This site on profilin from Eubacteriales poses a mixed chemical problem: charged and greasy side chains share a helical face, next to strands and loops that offer small polar groups and exposed backbone. The binder is an antibody Fv, numbered sequentially along each chain. All structures and effects here come from computational prediction, not measurement.

Target sequence: MDMEKIMAYVEKIAENLEGLVCAIGCDSMPSDGAIYVDGEQKVNYISTREALRILDGFGNNSASVMIGKSDYILIYDASRKLVIDGEAYLPSGYLVMKSCNGLQAIDDEDIADVIAALKSRMTMLALGKYRIQAYQLG

Starting Fv: VH: QVQLVESGGGLVQPGRSLRLSCAASGFTIDNYRLHWVRQVPGKGLEWVSGILTNINVAVYADFVKGRFTIARDNAKNSLFLQMNSLRAEDTALYYCAKNGDFDVPSYRAIAVWGQGTTVTVSS VL: AIQMTQSPSSLSASVGDRVTITCRTSQTDDAAYNWYQQKPGKAPKLLIYDASNLQSGVPSRFSGSGYGTDFTLTISSLQPEDFATYFCQQYLFSLSAFGQGTKVEIK

Predicted structure:
Amino acid sequence: MDMEKIMAYVEKIAENLEGLVCAIGCDSMPSDGAIYVDGEQKVNYISTREALRILDGFGNNSASVMIGKSDYILIYDASRKLVIDGEAYLPSGYLVMKSCNGLQAIDDEDIADVIAALKSRMTMLALGKYRIQAYQLG
Amino acid sequence: QVQLVESGGGLVQPGRSLRLSCAASGFTIDNYRLHWVRQVPGKGLEWVSGILTNINVAVYADFVKGRFTIARDNAKNSLFLQMNSLRAEDTALYYCAKNGDFDVPSYRAIAVWGQGTTVTVSS
Amino acid sequence: AIQMTQSPSSLSASVGDRVTITCRTSQTDDAAYNWYQQKPGKAPKLLIYDASNLQSGVPSRFSGSGYGTDFTLTISSLQPEDFATYFCQQYLFSLSAFGQGTKVEIK
């Protein structure tokens, strides 16, 4: 992983999340799916099936937390968690779906709420001379 | 010995509810993939629902969404299937099933099945 | 919805025959593709996991193969105890689907 490429993308996670809100309803975007922040900290909006493939890859490292108003679940790869001064952060390797009567895709009515919930806990971590944006777990 | 024992089946009228239980022994259910799978005698297997118990995430087949709920109870070492608004086509033998442990190569396949409990929905 | 199309629905064969059963999925991905054997009155038994891996205790006459959308189960020399129904399964993060089944009968 190129640290310079990661840092450039990390500083734009919140901006890229806002870009997804502006793209809601575009024919080139899926009508439902999941938001996924991959191992290179790129923000993706992916199909439900691709999300399930990624979740299966987390395997024994799977962990989750409910976010937003309680219908959204953030599922993450616990091996990518950073603990700094007793606080846990996720720079990468997580996705958001709906958890209501089982796991479900987020849809166009959900997108803005999910993005707001993610942005509300985005924070900037300092790693030497580099800065990395991460989701604060708690 | 790893075992799954289903119970709670029976004869029930359409529109009514029934709760199936699956008692696990030889392992604890707190970190596994568990399922309900049903079969009409002489016909195919039909996956009903699954749960990843470590994060309490459930998935359902489309034909049962909104009617059935899978749940675990770690204190009782048991899996449940709450079946509401039952229909005649829900008549089947219901199996409780467990995938392989997370640390074996077959962890994405069902390794252990119960013997099943029969649900008959008839008026 | 996940769909697994299994064929044939039934076949008749003699002891010693080579038997091939196929499953097709509408989508290619990193899902697990598994095969099960079920005898009358019994629960299914795992034969093959992840397309081609033989489960412990399963005879070597069983083999699995597949790539992309097509998956096969082969019994190289059918034995009397192999007359059963066979199911393929697609598994993806607790989400699962079974094929319709293939009944292998004595000729």

Each round modifies the template, meaning the best design so far.

## Round 1

Heavy-chain Ile55→Thr + light-chain Tyr91→Arg + light-chain Phe93→Ile probably impairs binding. Arg91 gains a salt bridge to target Asp56, but the smaller Thr55 and Ile93 lose target Ser62 and Leu52, respectively. Light-chain Asp30 also loses its salt bridge to target Arg53. No single substitution can be blamed.

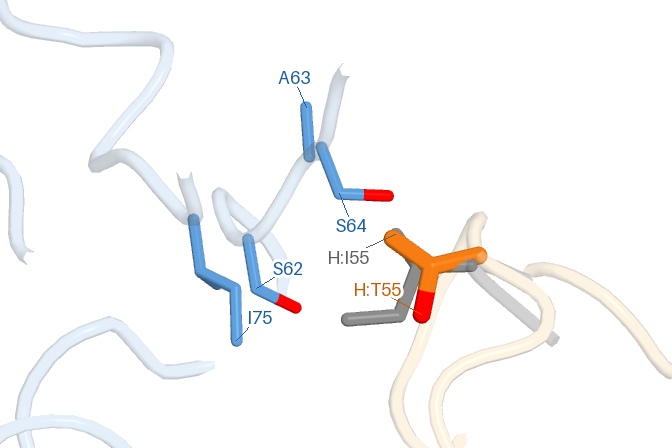
Heavy-chain Ile55→Thr by target Ser62, Ala63, Ser64 and Ile75, with the old side chain gray, the new orange and the target blue. Here and below, any dashes link polar atoms that lie close in one sampled model; some don't hold up in repeat predictions, and the text doesn't count them.

## Round 2

For heavy-chain Tyr107→Arg, predicted binding is down. Both side chains only graze target Asp56, so the added charge finds no salt bridge. Light-chain Leu92 meanwhile slips off target Leu52.

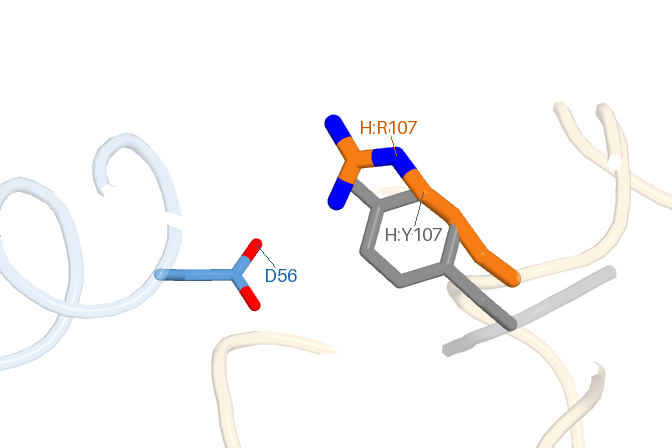
Heavy-chain Tyr107→Arg near target Asp56.

## Round 3

With heavy-chain Leu52→Asp, the Fv is expected to bind better. Leucine has no stable contact, and aspartate only brushes target Ser62, so the benefit seems to come through CDR-H2 neighbours. Heavy-chain Asn54 adds a hydrogen bond to Ser62, while heavy-chain Ile55 gains a backbone hydrogen bond to target Ser64 and packs against target Ile75. This becomes the template.

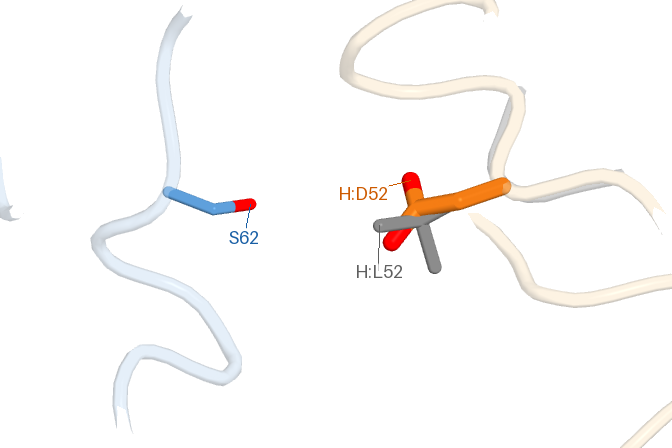
Heavy-chain Leu52→Asp near target Ser62.

## Round 4

The Fv with heavy-chain Ala58→Pro is a weaker predicted hit than the template. Proline keeps the backbone hydrogen bond to target Leu103 and adds packing against target Gly102, but heavy-chain Val59 loses Leu103. The rigid ring may shift its neighbour.

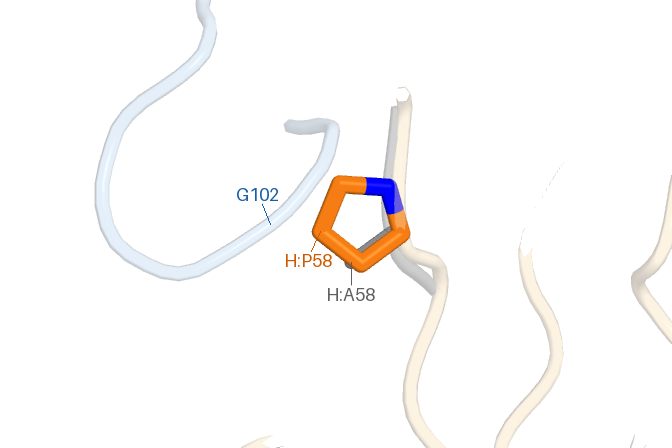
Heavy-chain Ala58→Pro beside target Gly102.

## Round 5

Carrying light-chain Leu92→Tyr + Phe93→Val + Leu95→Tyr, the Fv greatly underperforms the template in modelled binding. Leu92 lies against target Arg49, Leu52 and Arg53, whereas tyrosine merely grazes Arg49. Val93 gives up target Leu103 and a backbone hydrogen bond to target Asp56, and Tyr95 leaves Leu52. Together they appear to spoil the fit of CDR-L3 against the helix.

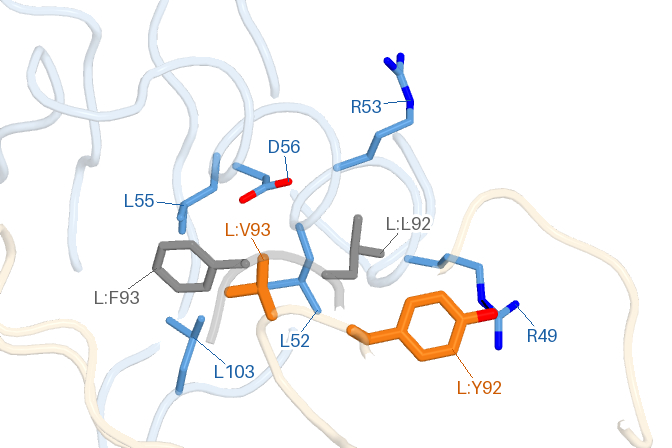
Light-chain Leu92→Tyr and Phe93→Val by target Arg49, Leu52, Arg53 and Asp56.

## Round 6

It would seem that light-chain Gln90→Tyr + Leu92→Gln + Phe93→Trp leaves predicted affinity far lower. Tyr90 forfeits the hydrogen bond to target Arg49, polar Gln92 only skims the helix, and Trp93 misses target Leu52 despite its size. The light-chain Asp30 salt bridge to target Arg53 also goes.

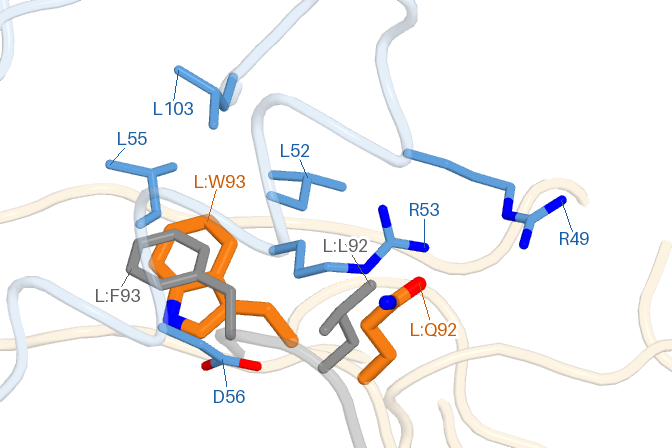
Light-chain Leu92→Gln and Phe93→Trp by target Arg49, Leu52, Arg53 and Asp56.

## Round 7

Heavy-chain Ser106→Asn probably makes no real difference to predicted binding. Neither small polar side chain at this CDR-H3 position holds a contact with profilin. The template stays.

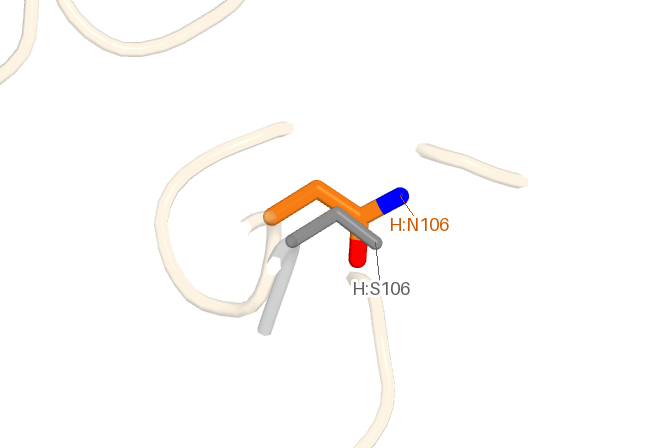
Heavy-chain Ser106→Asn, with no target residue close enough to draw.

## Round 8

For light-chain Leu92→Tyr alone, computed binding is sharply down. Tyrosine keeps target Arg49 but loses target Leu52 and Arg53. Light-chain Gln90 loses its hydrogen bond to Arg49, and light-chain Phe93 loses target Leu103 and its backbone bond to target Asp56. Leucine's compact, greasy shape appears to seat the loop in a way that neither tyrosine nor glutamine reproduces.

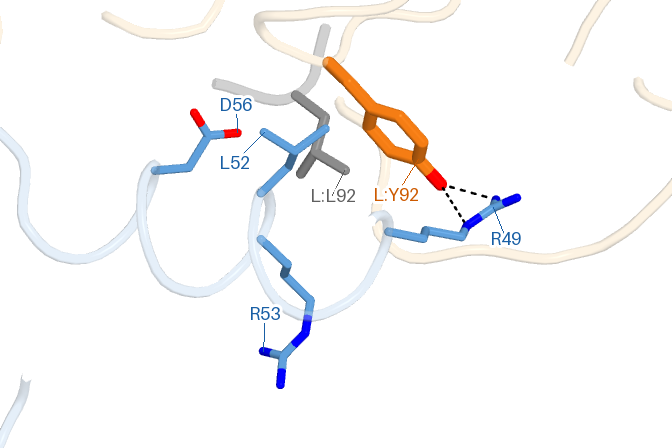
Light-chain Leu92→Tyr by target Arg49, Leu52, Arg53 and Asp56.

## Round 9

With heavy-chain Asp52→Pro, the Fv should bind about equally well in the model. Proline makes no lasting contact, and the neighbouring contacts gained in round 3 vanish. New packing may compensate, including heavy-chain Thr53 against target Ser62 and heavy-chain Asn54 against target Asn60. Negative charge therefore seems unnecessary here, though the template keeps aspartate.

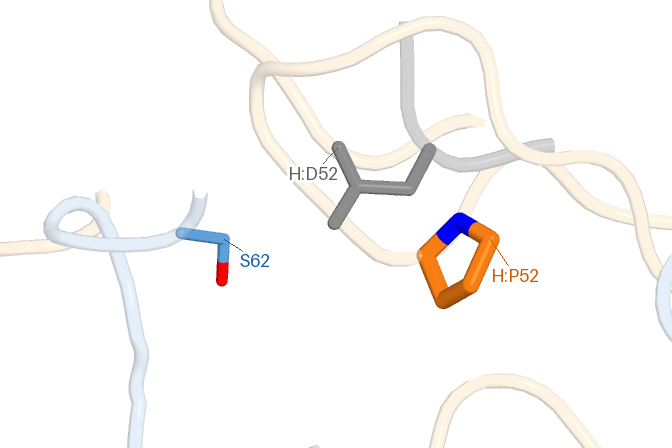
Heavy-chain Asp52→Pro near target Ser62.

## Round 10

The Fv with heavy-chain Asn54→Phe + heavy-chain Ile55→Leu + light-chain Phe93→Leu is a much weaker predicted hit. No reliable bound arrangement emerges, so new contacts cannot be read. The substitutions remove an amide that bonds to target Ser62, alter the branching against the target strand, and take a ring away from the helix. Their shares are unknown.

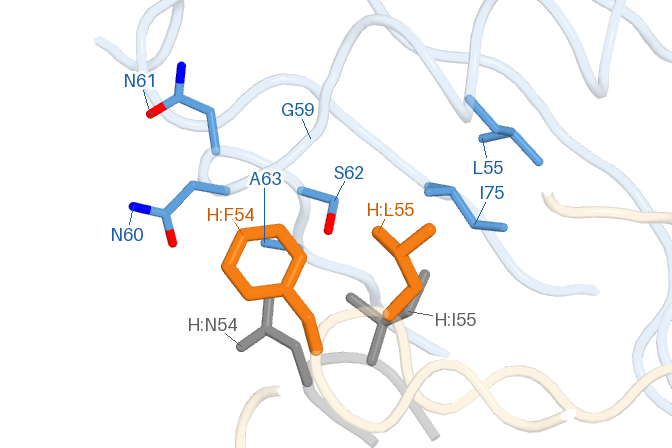
Heavy-chain Asn54→Phe and Ile55→Leu, laid onto the template's pose near target Asn60, Ser62, Ala63 and Ile75.

## Round 11

Carrying heavy-chain Tyr32→Arg + heavy-chain Ala58→Pro + light-chain Ser94→Val, the Fv outperforms the template in predicted binding. Positions 32 and 94 have no steady contact before or after. Pro58 again packs against target Gly102, this time without heavy-chain Val59 losing target Leu103. Heavy-chain Asn54 switches its hydrogen bonding from target Ser62 to Asn60. Proline alone was unfavorable, so the gain belongs to the combination, which becomes the template.

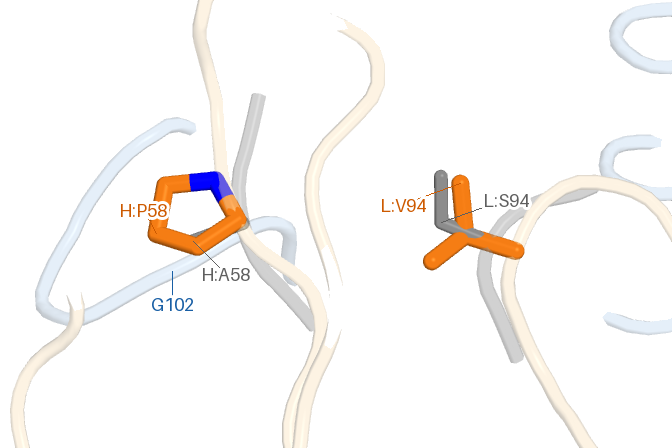
Heavy-chain Ala58→Pro and light-chain Ser94→Val, with target Gly102.

## Round 12

Light-chain Asp29→Asn would seem to leave modelled affinity lower. The amide has nearly the same shape but no charge, so the salt bridge to target Arg49 becomes simple packing. Light-chain Gln27 takes over from light-chain Gln90 in hydrogen bonding to Arg49, and light-chain Leu95 loses target Leu52. The charge likely helps anchor this region.

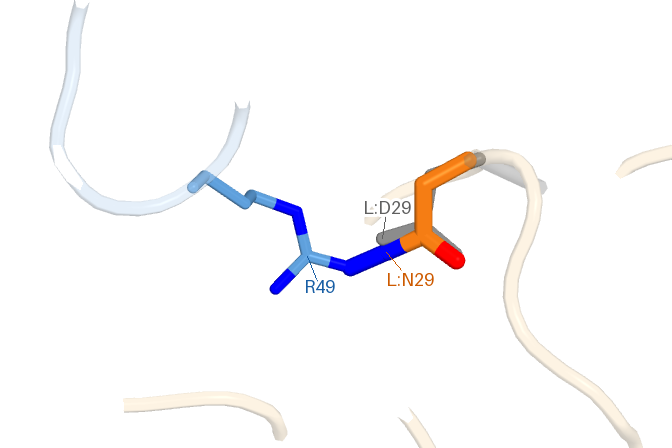
Light-chain Asp29→Asn beside target Arg49.

## Round 13

Heavy-chain Asp52→Glu + heavy-chain Phe102→Tyr + light-chain Tyr91→Ile is predicted to impair binding. The longer Glu52 reaches a hydrogen bond with target Ser62, Tyr102 covers target Gly59 and Asn60 as phenylalanine does, and Ile91 drops a marginal contact with target Asp56. However, heavy-chain Asn54, Ile55 and Pro58 lose their links to target Asn60, Ser64 (the hydrogen bond) and Gly102, respectively, suggesting that CDR-H2 shifts.

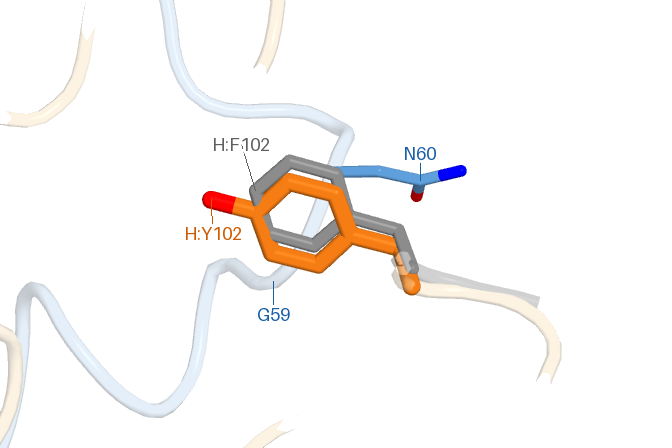
Heavy-chain Phe102→Tyr against target Gly59 and Asn60.

## Round 14

For light-chain Phe93→Val alone, predicted binding is steeply down, and the model finds no dependable placement for the Fv. Phenylalanine spans target Leu52, Leu55 and Asp56. Valine is probably too small to fill that space, although round 6 suggests that bulk alone is not enough.

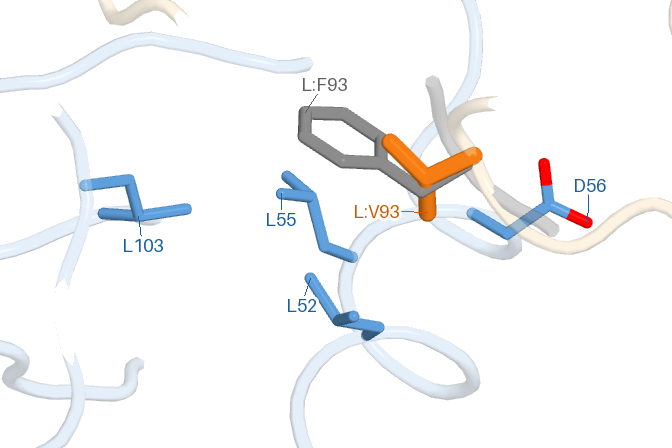
Light-chain Phe93→Val by target Leu52, Leu55, Asp56 and Leu103.

## Round 15

With heavy-chain Val104→Ser + heavy-chain Tyr107→Arg + light-chain Tyr91→Ile, the Fv is expected to bind better. Position 104 stays clear of profilin, Arg107 comes just within reach of target Asp56, and Ile91 withdraws from it. Heavy-chain Arg108 loses packing against Asp56, and light-chain Phe93 its backbone bond there. These contacts do not explain the gain. All three substitutions enter the template.

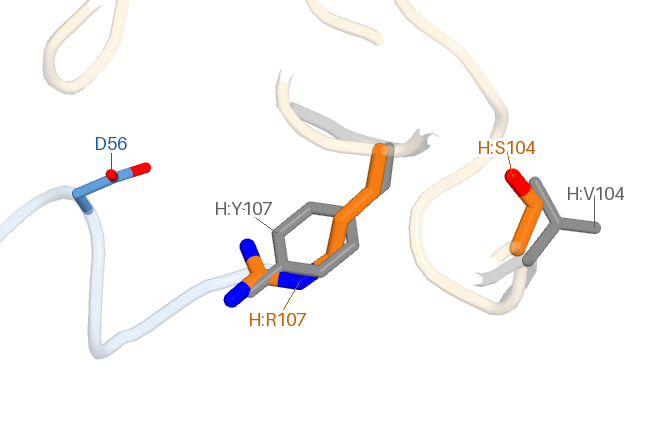
Heavy-chain Val104→Ser and Tyr107→Arg, with target Asp56.

## Round 16

The Fv with heavy-chain Asn54→Gly is a weaker predicted hit than the template. The hydrogen bond to target Asn60 disappears with the side chain. Heavy-chain Ile55 also loses target Ile75, and heavy-chain Val57 loses target Ile73 and Ser99, perhaps because glycine loosens CDR-H2.

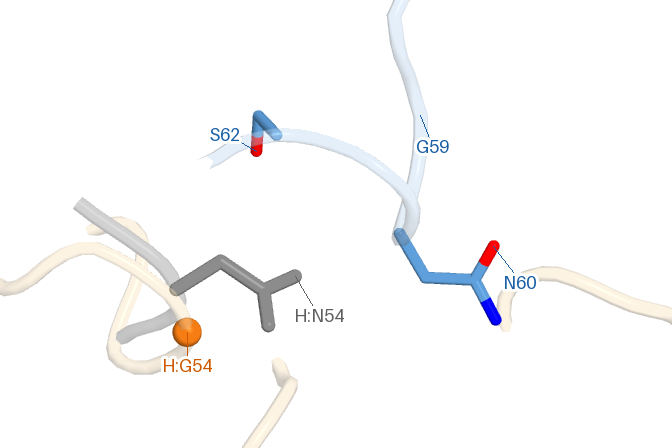
Heavy-chain Asn54→Gly near target Gly59, Asn60 and Ser62.

## The final design

The round 15 design is the best overall, with a confidently modelled interface and far better predicted binding than the start. It carries heavy-chain Tyr32→Arg + Leu52→Asp + Ala58→Pro + Val104→Ser + Tyr107→Arg and light-chain Tyr91→Ile + Ser94→Val.

Final Fv: VH: QVQLVESGGGLVQPGRSLRLSCAASGFTIDNRRLHWVRQVPGKGLEWVSGIDTNINVPVYADFVKGRFTIARDNAKNSLFLQMNSLRAEDTALYYCAKNGDFDSPSRRAIAVWGQGTTVTVSS VL: AIQMTQSPSSLSASVGDRVTITCRTSQTDDAAYNWYQQKPGKAPKLLIYDASNLQSGVPSRFSGSGYGTDFTLTISSLQPEDFATYFCQQILFVLSAFGQGTKVEIK

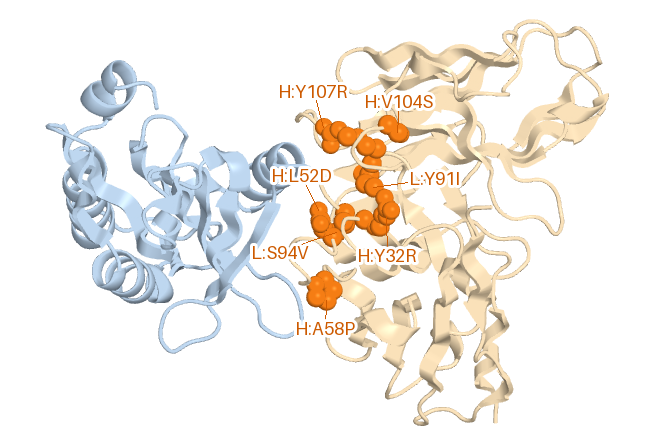
The final complex, with profilin pale blue, the Fv pale orange and side chains that differ from the start as orange spheres.

## What this target wants

On the helix, the predictions favor light-chain Leu92 and Phe93 packed around target Leu52, with light-chain Leu95 alongside. Complementary polar groups surround them: light-chain Asp29 and Gln90 meet target Arg49, and heavy-chain Arg33 and Arg108 pair with target Asp56.

Along the strands and loops, they favor a hydrogen-bonding amide at heavy-chain 54 and branched hydrophobic side chains at heavy-chain 55 and 57, against target Ile75 and Ile73. Heavy-chain 58 bonds through its backbone to target Leu103, and an aromatic ring at heavy-chain 102 covers target Gly59 and Asn60. Heavy-chain 52 does better as aspartate or proline than as leucine.

The predictions argue against tyrosine at light-chain 92, shrinking light-chain Phe93, neutralizing light-chain Asp29 and removing the heavy-chain Asn54 side chain. Heavy-chain Pro58 and Arg107 are favored only in combination with other substitutions, since each fares worse when tried alone.